This is a computational design study of an antibody Fv, made up of VH and VL, against the Roadblock/LAMTOR2 domain-containing protein from *Simonsiella muelleri*.

Target sequence: MSRFPKAIDILSQIQELEGAIIFNFSTKEILGKITREIDLTAVVDILSTTVKHHQNLICELELLDMIEQTLITSNSYYHITYIVPQFDNVAVHAVVSRYTMLPYTIKMLEDAVYSMR

Starting Fv, VH then VL, each numbered sequentially along its own chain: VH: EVQLQESGPSLVKPSQTLSLTCSVTGDSITSDAWSWIRKFPGNKLEYMGYIYNDVIIFYHPSLKSRISITRDTSKNQYYLQLNSVTTEDTATYYCASVFLLVWGAGTTVTVSS VL: DIVLTQSPATLSVTPGDSVSLSCRASQSVSNKLHWYQQKSHESPRLLIKYATTLESGIPSRFSGSGSGTDFTLSINSVETEDFGMYFCQQTLRAPVTFGGGTKLEIK

Modelled complex:
Amino acid sequence: MSRFPKAIDILSQIQELEGAIIFNFSTKEILGKITREIDLTAVVDILSTTVKHHQNLICELELLDMIEQTLITSNSYYHITYIVPQFDNVAVHAVVSRYTMLPYTIKMLEDAVYSMR
Amino acid sequence: EVQLQESGPSLVKPSQTLSLTCSVTGDSITSDAWSWIRKFPGNKLEYMGYIYNDVIIFYHPSLKSRISITRDTSKNQYYLQLNSVTTEDTATYYCASVFLLVWGAGTTVTVSS
Amino acid sequence: DIVLTQSPATLSVTPGDSVSLSCRASQSVSNKLHWYQQKSHESPRLLIKYATTLESGIPSRFSGSGSGTDFTLSINSVETEDFGMYFCQQTLRAPVTFGGGTKLEIK
């Protein structure tokens, strides 16, 4: 059961999606997930730490700025994280095939984030 | 309505860099992702790559070592650079939008001594 | 890379005939298959997007069908302005790929 059923529905329509997770990166609570070839449940702790480290980097550089999105490109996958601005400490993480048409995937991830209420 | 117009040289010598410009009108370049496609003699089409914002860029693996796609939002233009061209790069070059699937009229580039 | 195979390569018809053009994908592209018409020295013209959706401004004699690997573009009662090249495009996976085209010509 998901806290954000519209977002999960949008994410599930991403054809090249391997897995996705909606989580609170402070408490590590899972608020929704999609498991296809990749189950992200076991790595929510690492994902949460990674988000916090990126935010700490901005703070240490004394930039008046906020993280919106990160993209990590690996040999076989794109790993994409969005910070959900309508909620405190909520992020969406998705792993997609390197063969995806990335602009379409990014648009759908944004739609999912903006659907969260 | 969105319109795309290619511009650049029609003749380039081997080993030189081919540089093309796509001018976009009718919408902001920030509202779509933008691609370059070429059609060889014999009508075979090849997707060369796209740019989506300044960070998300795709290049066809066969071109990755010599292609660059960039954009200038203040001019509402995006660009193709193809280094070290050979006669095999002779083609009609098109710019195209990724979401709207709108194409320019194309510009024919001949690579010849 | 996903290979798109179009058939026939050339189709010779008389105005008023109805025709079907085939595009086959080497693996499923879901509905991410688009059809274009291109006449000499012109921009490709989008006819059908997402396998079945008629693009705004395109005559209703054009229609698309299929999903997955087998797709058809149909033209009901060909008109003289319909002669030219037709090609399909898949946008499910990068690199984006195209069919080799079908030339529709007057008999």

Every structure and every binding effect described here is computed, and none has been measured in a laboratory.

### Variant 1: VH Y52K

This variant makes one replacement in CDR-H2, Y52K in VH. Its interface with the target is predicted to be worse than that of the reference, which at this point is the starting design. In the reference, Y52 rests against P103 and I106 on a helix of the target. The model does not place K52 reliably, so its new contacts are unknown. A likely reason for the drop is that a charged, flexible lysine suits this largely nonpolar spot less well than an aromatic ring. The reference stays as it is.

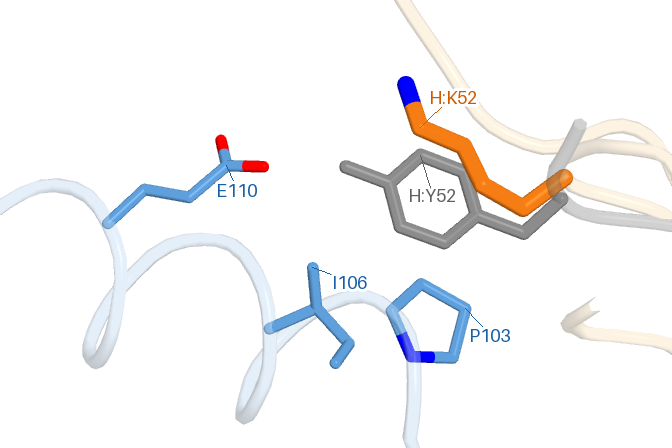
VH Y52K laid onto the earlier design's pose, near target residues P103, I106 and E110, with the old side chain in gray, the new one in orange and the target's residues in blue. Each close-up shows one of several predicted models, with close polar atoms joined by dashes; the discussion ignores those that don't recur across predictions.

### Variant 2: VH Y50G and VL S30I

Two replacements come together here: Y50G in CDR-H2 of VH and S30I in CDR-L1 of VL. Modelled in complex with the target, the variant is seemingly a weaker binder than the reference. Y50 does two jobs in the reference: it lies against the target's M101 and P103, and its side chain hydrogen-bonds to the backbone of L102. Glycine has no side chain to do either. S30 touches the target's Q15, and isoleucine would bring a greasy group to that polar neighbor. Neither new residue is placed with confidence, and the pair cannot be separated. The reference is unchanged.

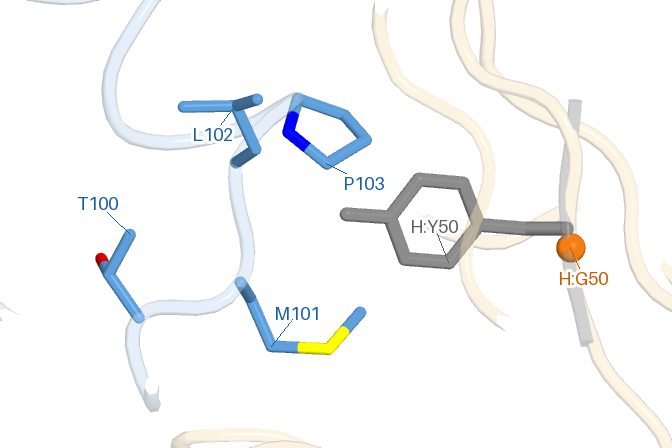
VH Y50G laid onto the earlier design's pose, near target residues T100, M101, L102 and P103.

### Variant 3: VL T91S and VL A94R

Both replacements fall in CDR-L3 of VL: T91S and A94R. With them applied, binding to the target is presumably reduced. In the reference, T91 sits against the target's Y104, while A94 forms a backbone-to-backbone hydrogen bond with Y99. T91S is a mild change, since serine keeps the hydroxyl and loses only a methyl group. A94R is drastic, putting a long, charged side chain where there was a single methyl. That difference makes A94R the more suspect of the two, but this variant cannot prove it, and the model settles neither side chain. The reference carries on as before.

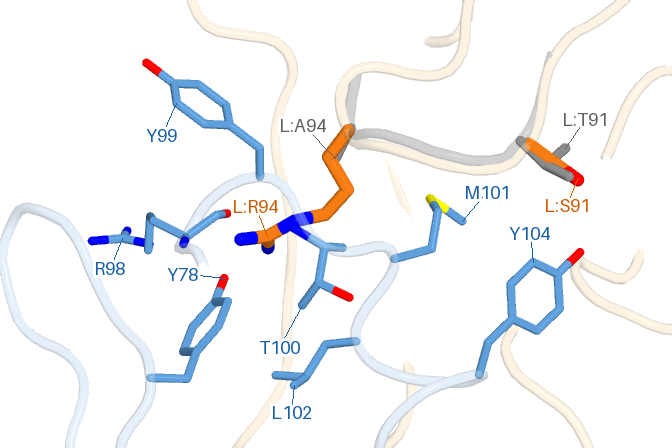
VL A94R and T91S laid onto the earlier design's pose, near target residues including R98, Y99, M101 and Y104.

### Variant 4: VL L92F

The single replacement is L92F, also in CDR-L3 of VL. Its predicted effect on binding is strongly detrimental. L92 contacts Q15, in a loop of the target, and the model gives no dependable position for F92. Both residues are hydrophobic, so greasiness alone does not account for a large drop. The bulk of the phenylalanine ring is a plausible cause, though the contacts do not confirm it. The reference keeps its leucine.

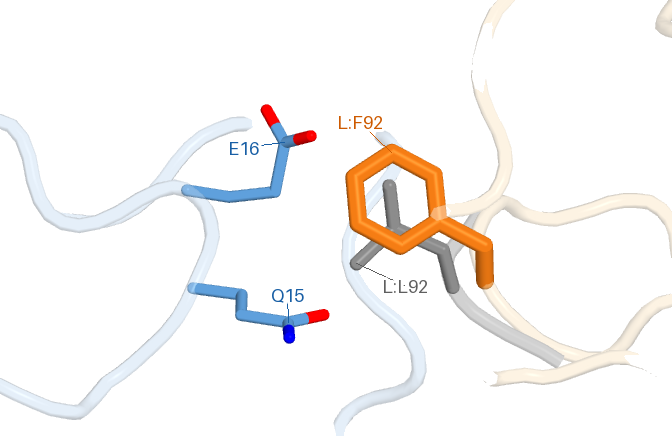
VL L92F near target residues Q15 and E16.

### Variant 5: VH Y50F and VL A94Y

This variant pairs Y50F in CDR-H2 of VH with A94Y in CDR-L3 of VL. The interface is predicted to be far worse than the reference's. Y50F is a small change on paper: the ring stays and only the hydroxyl goes. Yet without that group the side chain can no longer hydrogen-bond to the backbone of the target's L102. A94Y replaces a tiny residue with a large one beside the target's Y99. Either change could hurt, their shares cannot be told apart, and neither new side chain is modelled with confidence. The reference does not change.

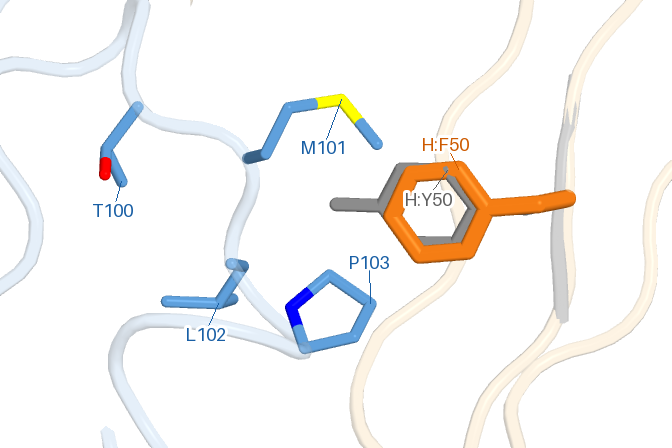
VH Y50F laid onto the earlier design's pose, near target residues T100, M101, L102 and P103.

### Variant 6: VH Y52S and VH F99H

Two aromatic residues of VH are replaced: Y52S in CDR-H2 and F99H in CDR-H3. The variant is seemingly a weaker binder in the computed complex. Y52 covers P103 and I106 in the reference, and F99 reaches P103, Y104 and K107, so both lean on the same target helix. Serine is small and polar, and histidine keeps a ring but a more polar one. Less hydrophobic cover over the helix is the likely common thread, although the new side chains have no trustworthy placement and the two effects are mixed. The reference is kept.

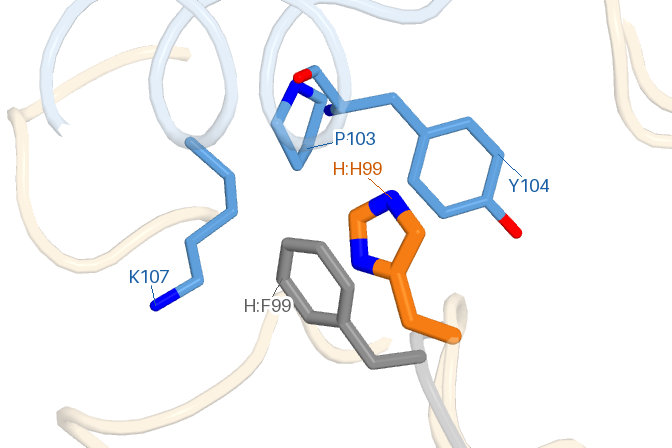
VH F99H laid onto the earlier design's pose, near target residues P103, Y104 and K107.

### Variant 7: VH Y50N and VH I56L

Both replacements lie in CDR-H2 of VH: Y50N and I56L. Binding is presumably reduced once they are applied. Asparagine can still form hydrogen bonds, but it is smaller than tyrosine and has no ring to lay against M101 and P103. I56 touches the target's L71, L102 and I106, a hydrophobic group, and leucine is as greasy and as large as isoleucine, differing only in shape. Y50N is therefore the more radical change, but the blame cannot be assigned from this pair. The model is unsure of both new positions. The reference stands.

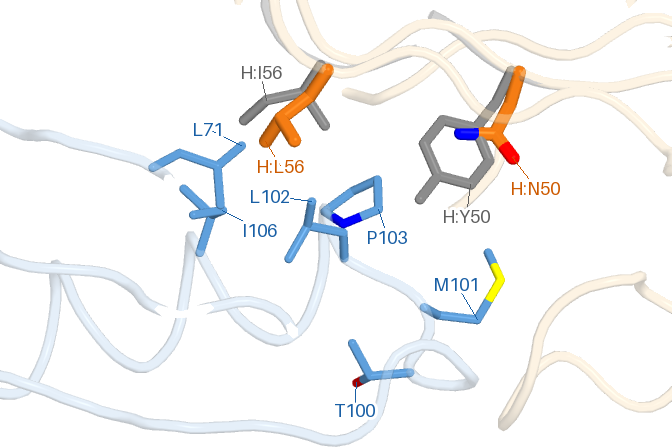
VH I56L and Y50N laid onto the earlier design's pose, near target residues including L71, M101, L102, P103 and I106.

### Variant 8: VH F99N

Here F99N in CDR-H3 of VH is tested alone. The predicted effect on binding is strongly unfavorable. The phenylalanine's contacts with P103, Y104 and K107 of the target are the ones at stake, and N99 has no confident placement in the model. Asparagine is polar and lacks a ring, so it is a poor substitute for a hydrophobic aromatic side chain at this point. Because nothing else changes, the predicted loss belongs to this replacement. The reference retains F99.

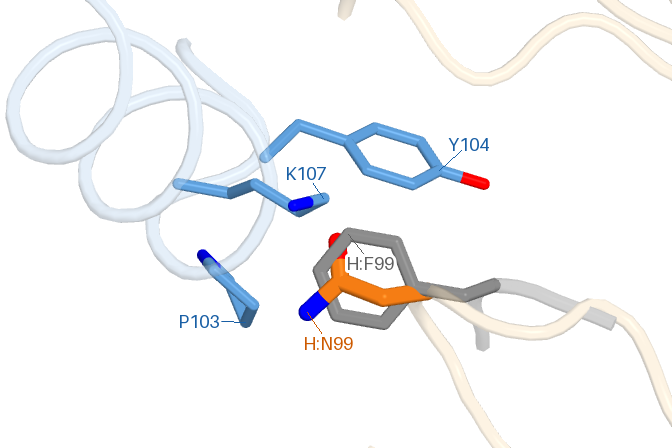
VH F99N near target residues P103, Y104 and K107.

### Variant 9: VH I56W

The one replacement is I56W, in CDR-H2 of VH. The interface is predicted to be far worse than the reference's. Tryptophan is hydrophobic, as the neighboring L71, L102 and I106 of the target would seem to invite, but it is much larger than isoleucine. Size is the probable problem: a site filled by a medium-sized side chain may have no room for a double ring. The model cannot say where W56 goes, so this remains an inference. The reference keeps I56.

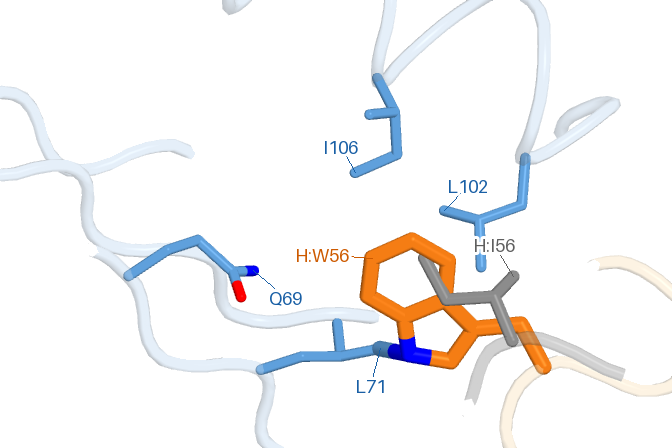
VH I56W near target residues Q69, L71, L102 and I106.

### Variant 10: VL V96S

This variant carries V96S in CDR-L3 of VL. In the modelled complex it is seemingly a weaker binder. V96 makes one listed contact, with the target's M101, and it is a meeting of two hydrophobic side chains. Serine is somewhat smaller and polar, so it probably offers M101 a less suitable partner, though its own position is uncertain. The reference goes forward with V96.

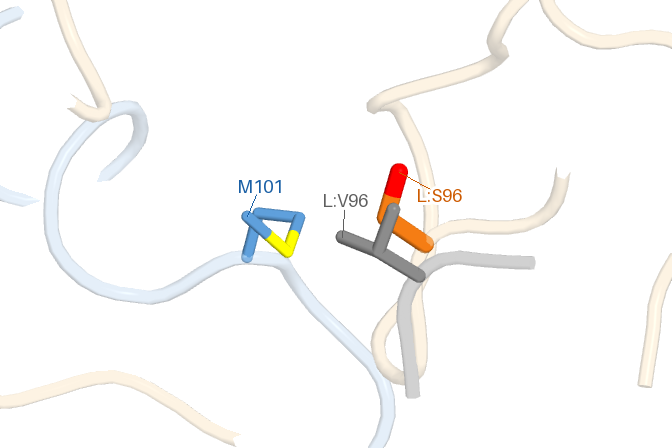
VL V96S near target residue M101.

### Variant 11: VH Y50F and VH F99L

Y50F in CDR-H2 is combined with F99L in CDR-H3, both in VH. With the two in place, binding is presumably much reduced. Y50F again removes the hydroxyl needed for the side chain's hydrogen bond to the L102 backbone. F99L keeps a hydrophobic residue facing P103, Y104 and K107 but gives up the aromatic ring. Neither new residue is confidently placed, and nothing here shows which matters more. The reference is not altered.

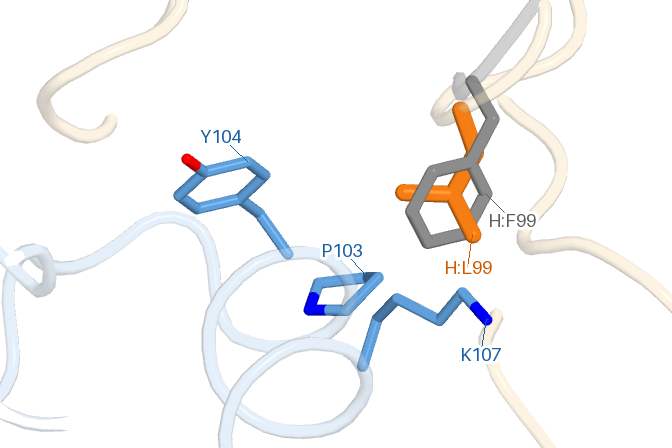
VH F99L near target residues P103, Y104 and K107.

### Variant 12: VL A94F

A94F in CDR-L3 of VL is made on its own. Its predicted effect on binding is severely detrimental. A94 meets the target's Y99 through a backbone-to-backbone hydrogen bond, which any residue could make in principle, provided the loop keeps its course. A large ring in place of a methyl group may well disturb that approach. The pose of F94 is unresolved, so the disturbance is not seen directly. Alanine stays in the reference.

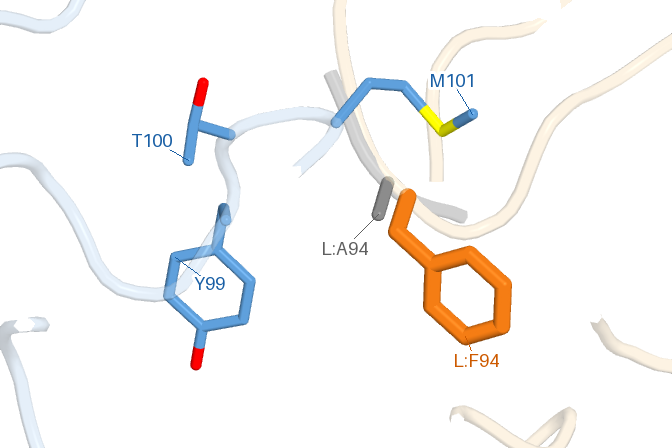
VL A94F near target residues Y99, T100 and M101.

### Variant 13: VL K32V

The replacement is K32V in CDR-L1 of VL. The interface is predicted to be better than the reference's. K32 only grazes the target's Q15, and V32 makes similarly light contact with Q15 and Y104. Elsewhere, T91 of VL gains a hydrogen bond to Y104. Lysine had no charged partner listed on the target, so swapping it for a small hydrophobic residue may cost little and remove an unsatisfied charge. These contact changes are too slight to explain the gain fully. This variant becomes the new reference, and K32V is carried forward.

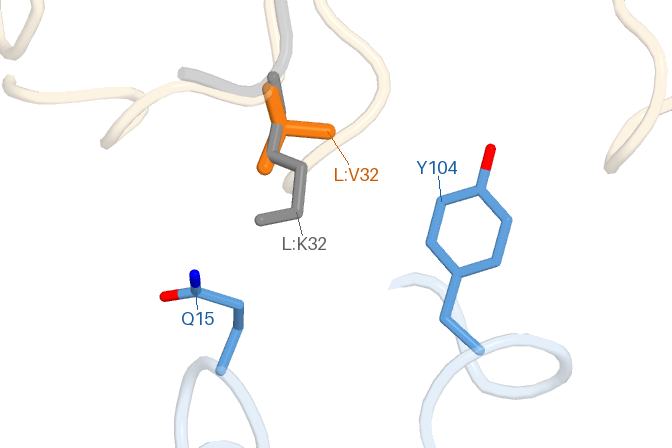
VL K32V near target residues Q15 and Y104.

### Variant 14: VH V98M and VL A94L

On the new reference, V98M in CDR-H3 of VH is joined by A94L in CDR-L3 of VL. The variant is seemingly a weaker binder, and this time the model places both side chains. M98 keeps the backbone hydrogen bond to the target's Y104 and adds contacts with M101 and P103. L94 keeps its backbone bond with Y99 and adds T100 and M101. Meanwhile, Y50 of VH loses M101 and I56 of VH loses I106. The larger side chains may crowd out contacts that were worth more, though the two cannot be judged separately. The reference remains the K32V design.

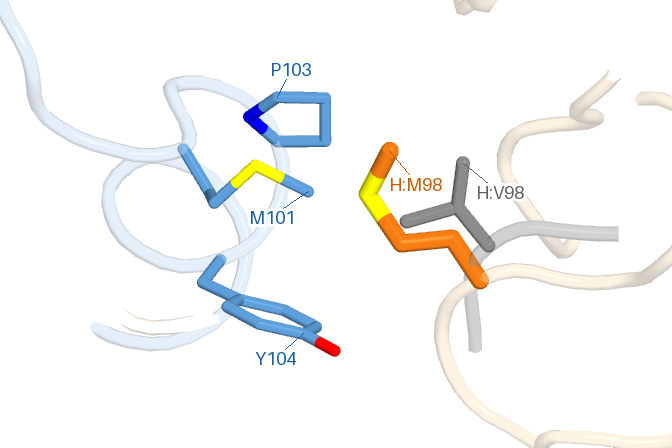
VH V98M near target residues M101, P103 and Y104.

### Variant 15: VH L101I and VL S30Y

L101I in CDR-H3 of VH is paired with S30Y in CDR-L1 of VL. Together they presumably reduce binding by a wide margin. L101 makes only marginal contact with the target's Y104, and isoleucine is a close relative of leucine. S30 hydrogen-bonds to Q15 in the current reference, and tyrosine is far bulkier. S30Y is thus the larger change in chemistry, but the variant does not isolate it, and neither new residue has a reliable pose. Nothing is carried forward.

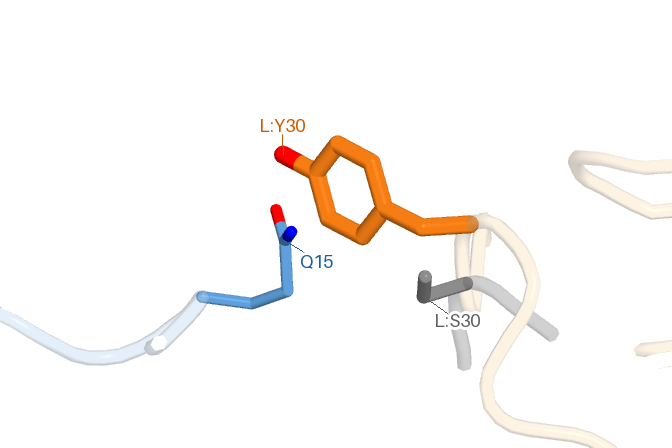
VL S30Y near target residue Q15.

### Variant 16: VH L100S and VL R93E

This variant combines L100S in CDR-H3 of VH with R93E in CDR-L3 of VL. The predicted effect on binding is favorable. That is surprising from the contacts: R93 forms a salt bridge with the target's E16 and touches Y99, whereas E93 places a like charge near E16 while still touching both residues. Position 100 has no steady contact with the target before or after. The contacts therefore do not explain the gain, and the pair leaves its source open. Both replacements are carried forward, and the reference now holds K32V, L100S and R93E.

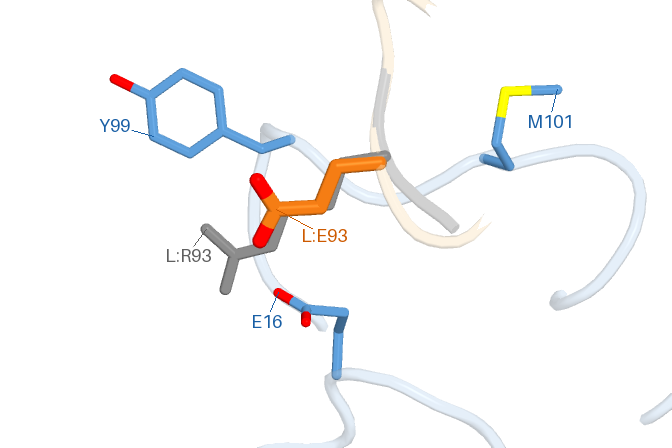
VL R93E near target residues E16, Y99 and M101.

### Variant 17: VH F99L

F99L in CDR-H3 of VH now appears without a partner. The interface is predicted to be worse than the reference's. L99 still reaches P103, Y104 and K107 of the target, so the same neighbors are touched by a less suitable group; the missing aromatic ring is the likely reason. Around it contacts reshuffle: I56 of VH trades I106 for L71, V98 of VH gains P103, and S30 of VL gains a hydrogen bond to Q15, while V32 and L92 of VL lose Q15 and E16 respectively. The reference keeps phenylalanine.

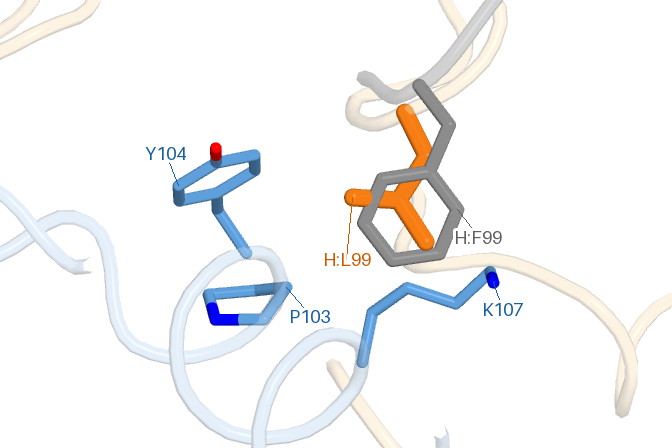
VH F99L near target residues P103, Y104 and K107.

### Variant 18: VL E93K

The replacement is E93K in CDR-L3 of VL. Modelled with the target, the variant is seemingly a much weaker binder. K93 forms a salt bridge with the target's E16, just what simple charge matching would recommend, yet its contact with Y99 is no longer listed and L92 of VL loses its contact with E16. Those losses may contribute, but they hardly account for so large a drop. What the test does show is that, in this background, glutamate is predicted to serve better than lysine. The reference is retained.

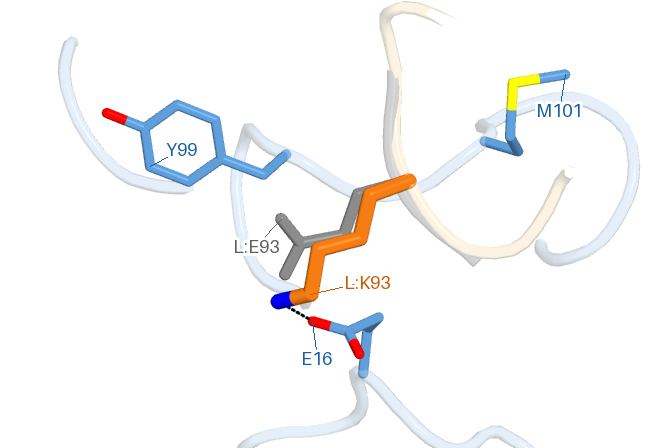
VL E93K near target residues E16, Y99 and M101.

### The best design

The best design overall carries K32V and R93E in VL and L100S in VH. It is predicted to bind far better than the starting Fv, and its modelled interface is held with moderate confidence.

Final Fv, VH then VL: VH: EVQLQESGPSLVKPSQTLSLTCSVTGDSITSDAWSWIRKFPGNKLEYMGYIYNDVIIFYHPSLKSRISITRDTSKNQYYLQLNSVTTEDTATYYCASVFSLVWGAGTTVTVSS VL: DIVLTQSPATLSVTPGDSVSLSCRASQSVSNVLHWYQQKSHESPRLLIKYATTLESGIPSRFSGSGSGTDFTLSINSVETEDFGMYFCQQTLEAPVTFGGGTKLEIK

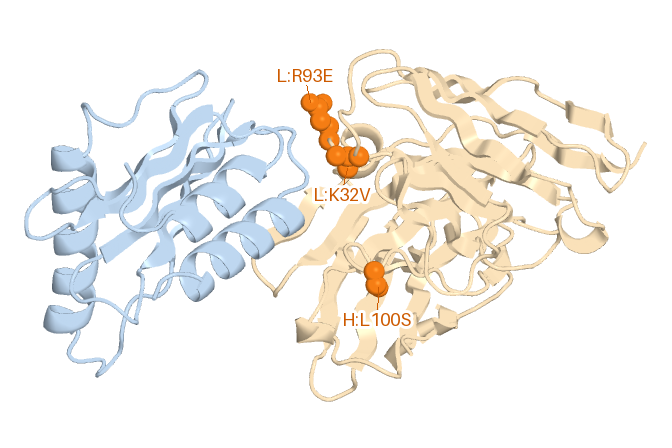
The whole final complex, with the target in pale blue, the binder in pale orange and the side chains that differ from the start as orange spheres.

### What this target wants from a binder

The predictions favor a hydrophobic, partly aromatic VH surface against the target's M101, L102, P103, Y104, I106 and K107. F99 is the best-tested position: asparagine and leucine each weaken the prediction alone, and histidine does so in company, so a phenylalanine is favored over a side chain that is merely greasy or merely aromatic. Y52 also appears to want its ring, since lysine fails alone and serine fails alongside another change. At Y50, glycine, asparagine and phenylalanine all appear in weaker variants, which fits a need for both ring and hydroxyl, but every one of those tests included a second replacement. I56 calls for a medium-sized hydrophobic residue; tryptophan is clearly disfavored, while leucine is unresolved.

On VL, the predictions favor staying small at A94. Phenylalanine is strongly disfavored alone, and arginine, tyrosine and leucine all occur in weaker pairs. L92 should not become phenylalanine, and V96 should stay hydrophobic opposite M101. S30 is best left alone for now, as its two replacements were never tested singly. Valine is preferred to lysine at position 32.

Position 93 carries the warning. E16 on the target seems to ask for a positive partner, yet glutamate is predicted to beat lysine there, and the better pair that introduced it also changed L100. A salt bridge in a model is thus no guarantee of a better predicted binder. Above all, the predictions favor keeping the aromatic contacts on the helix, avoiding bulk where a small residue already fits, and testing paired changes one at a time before trusting either.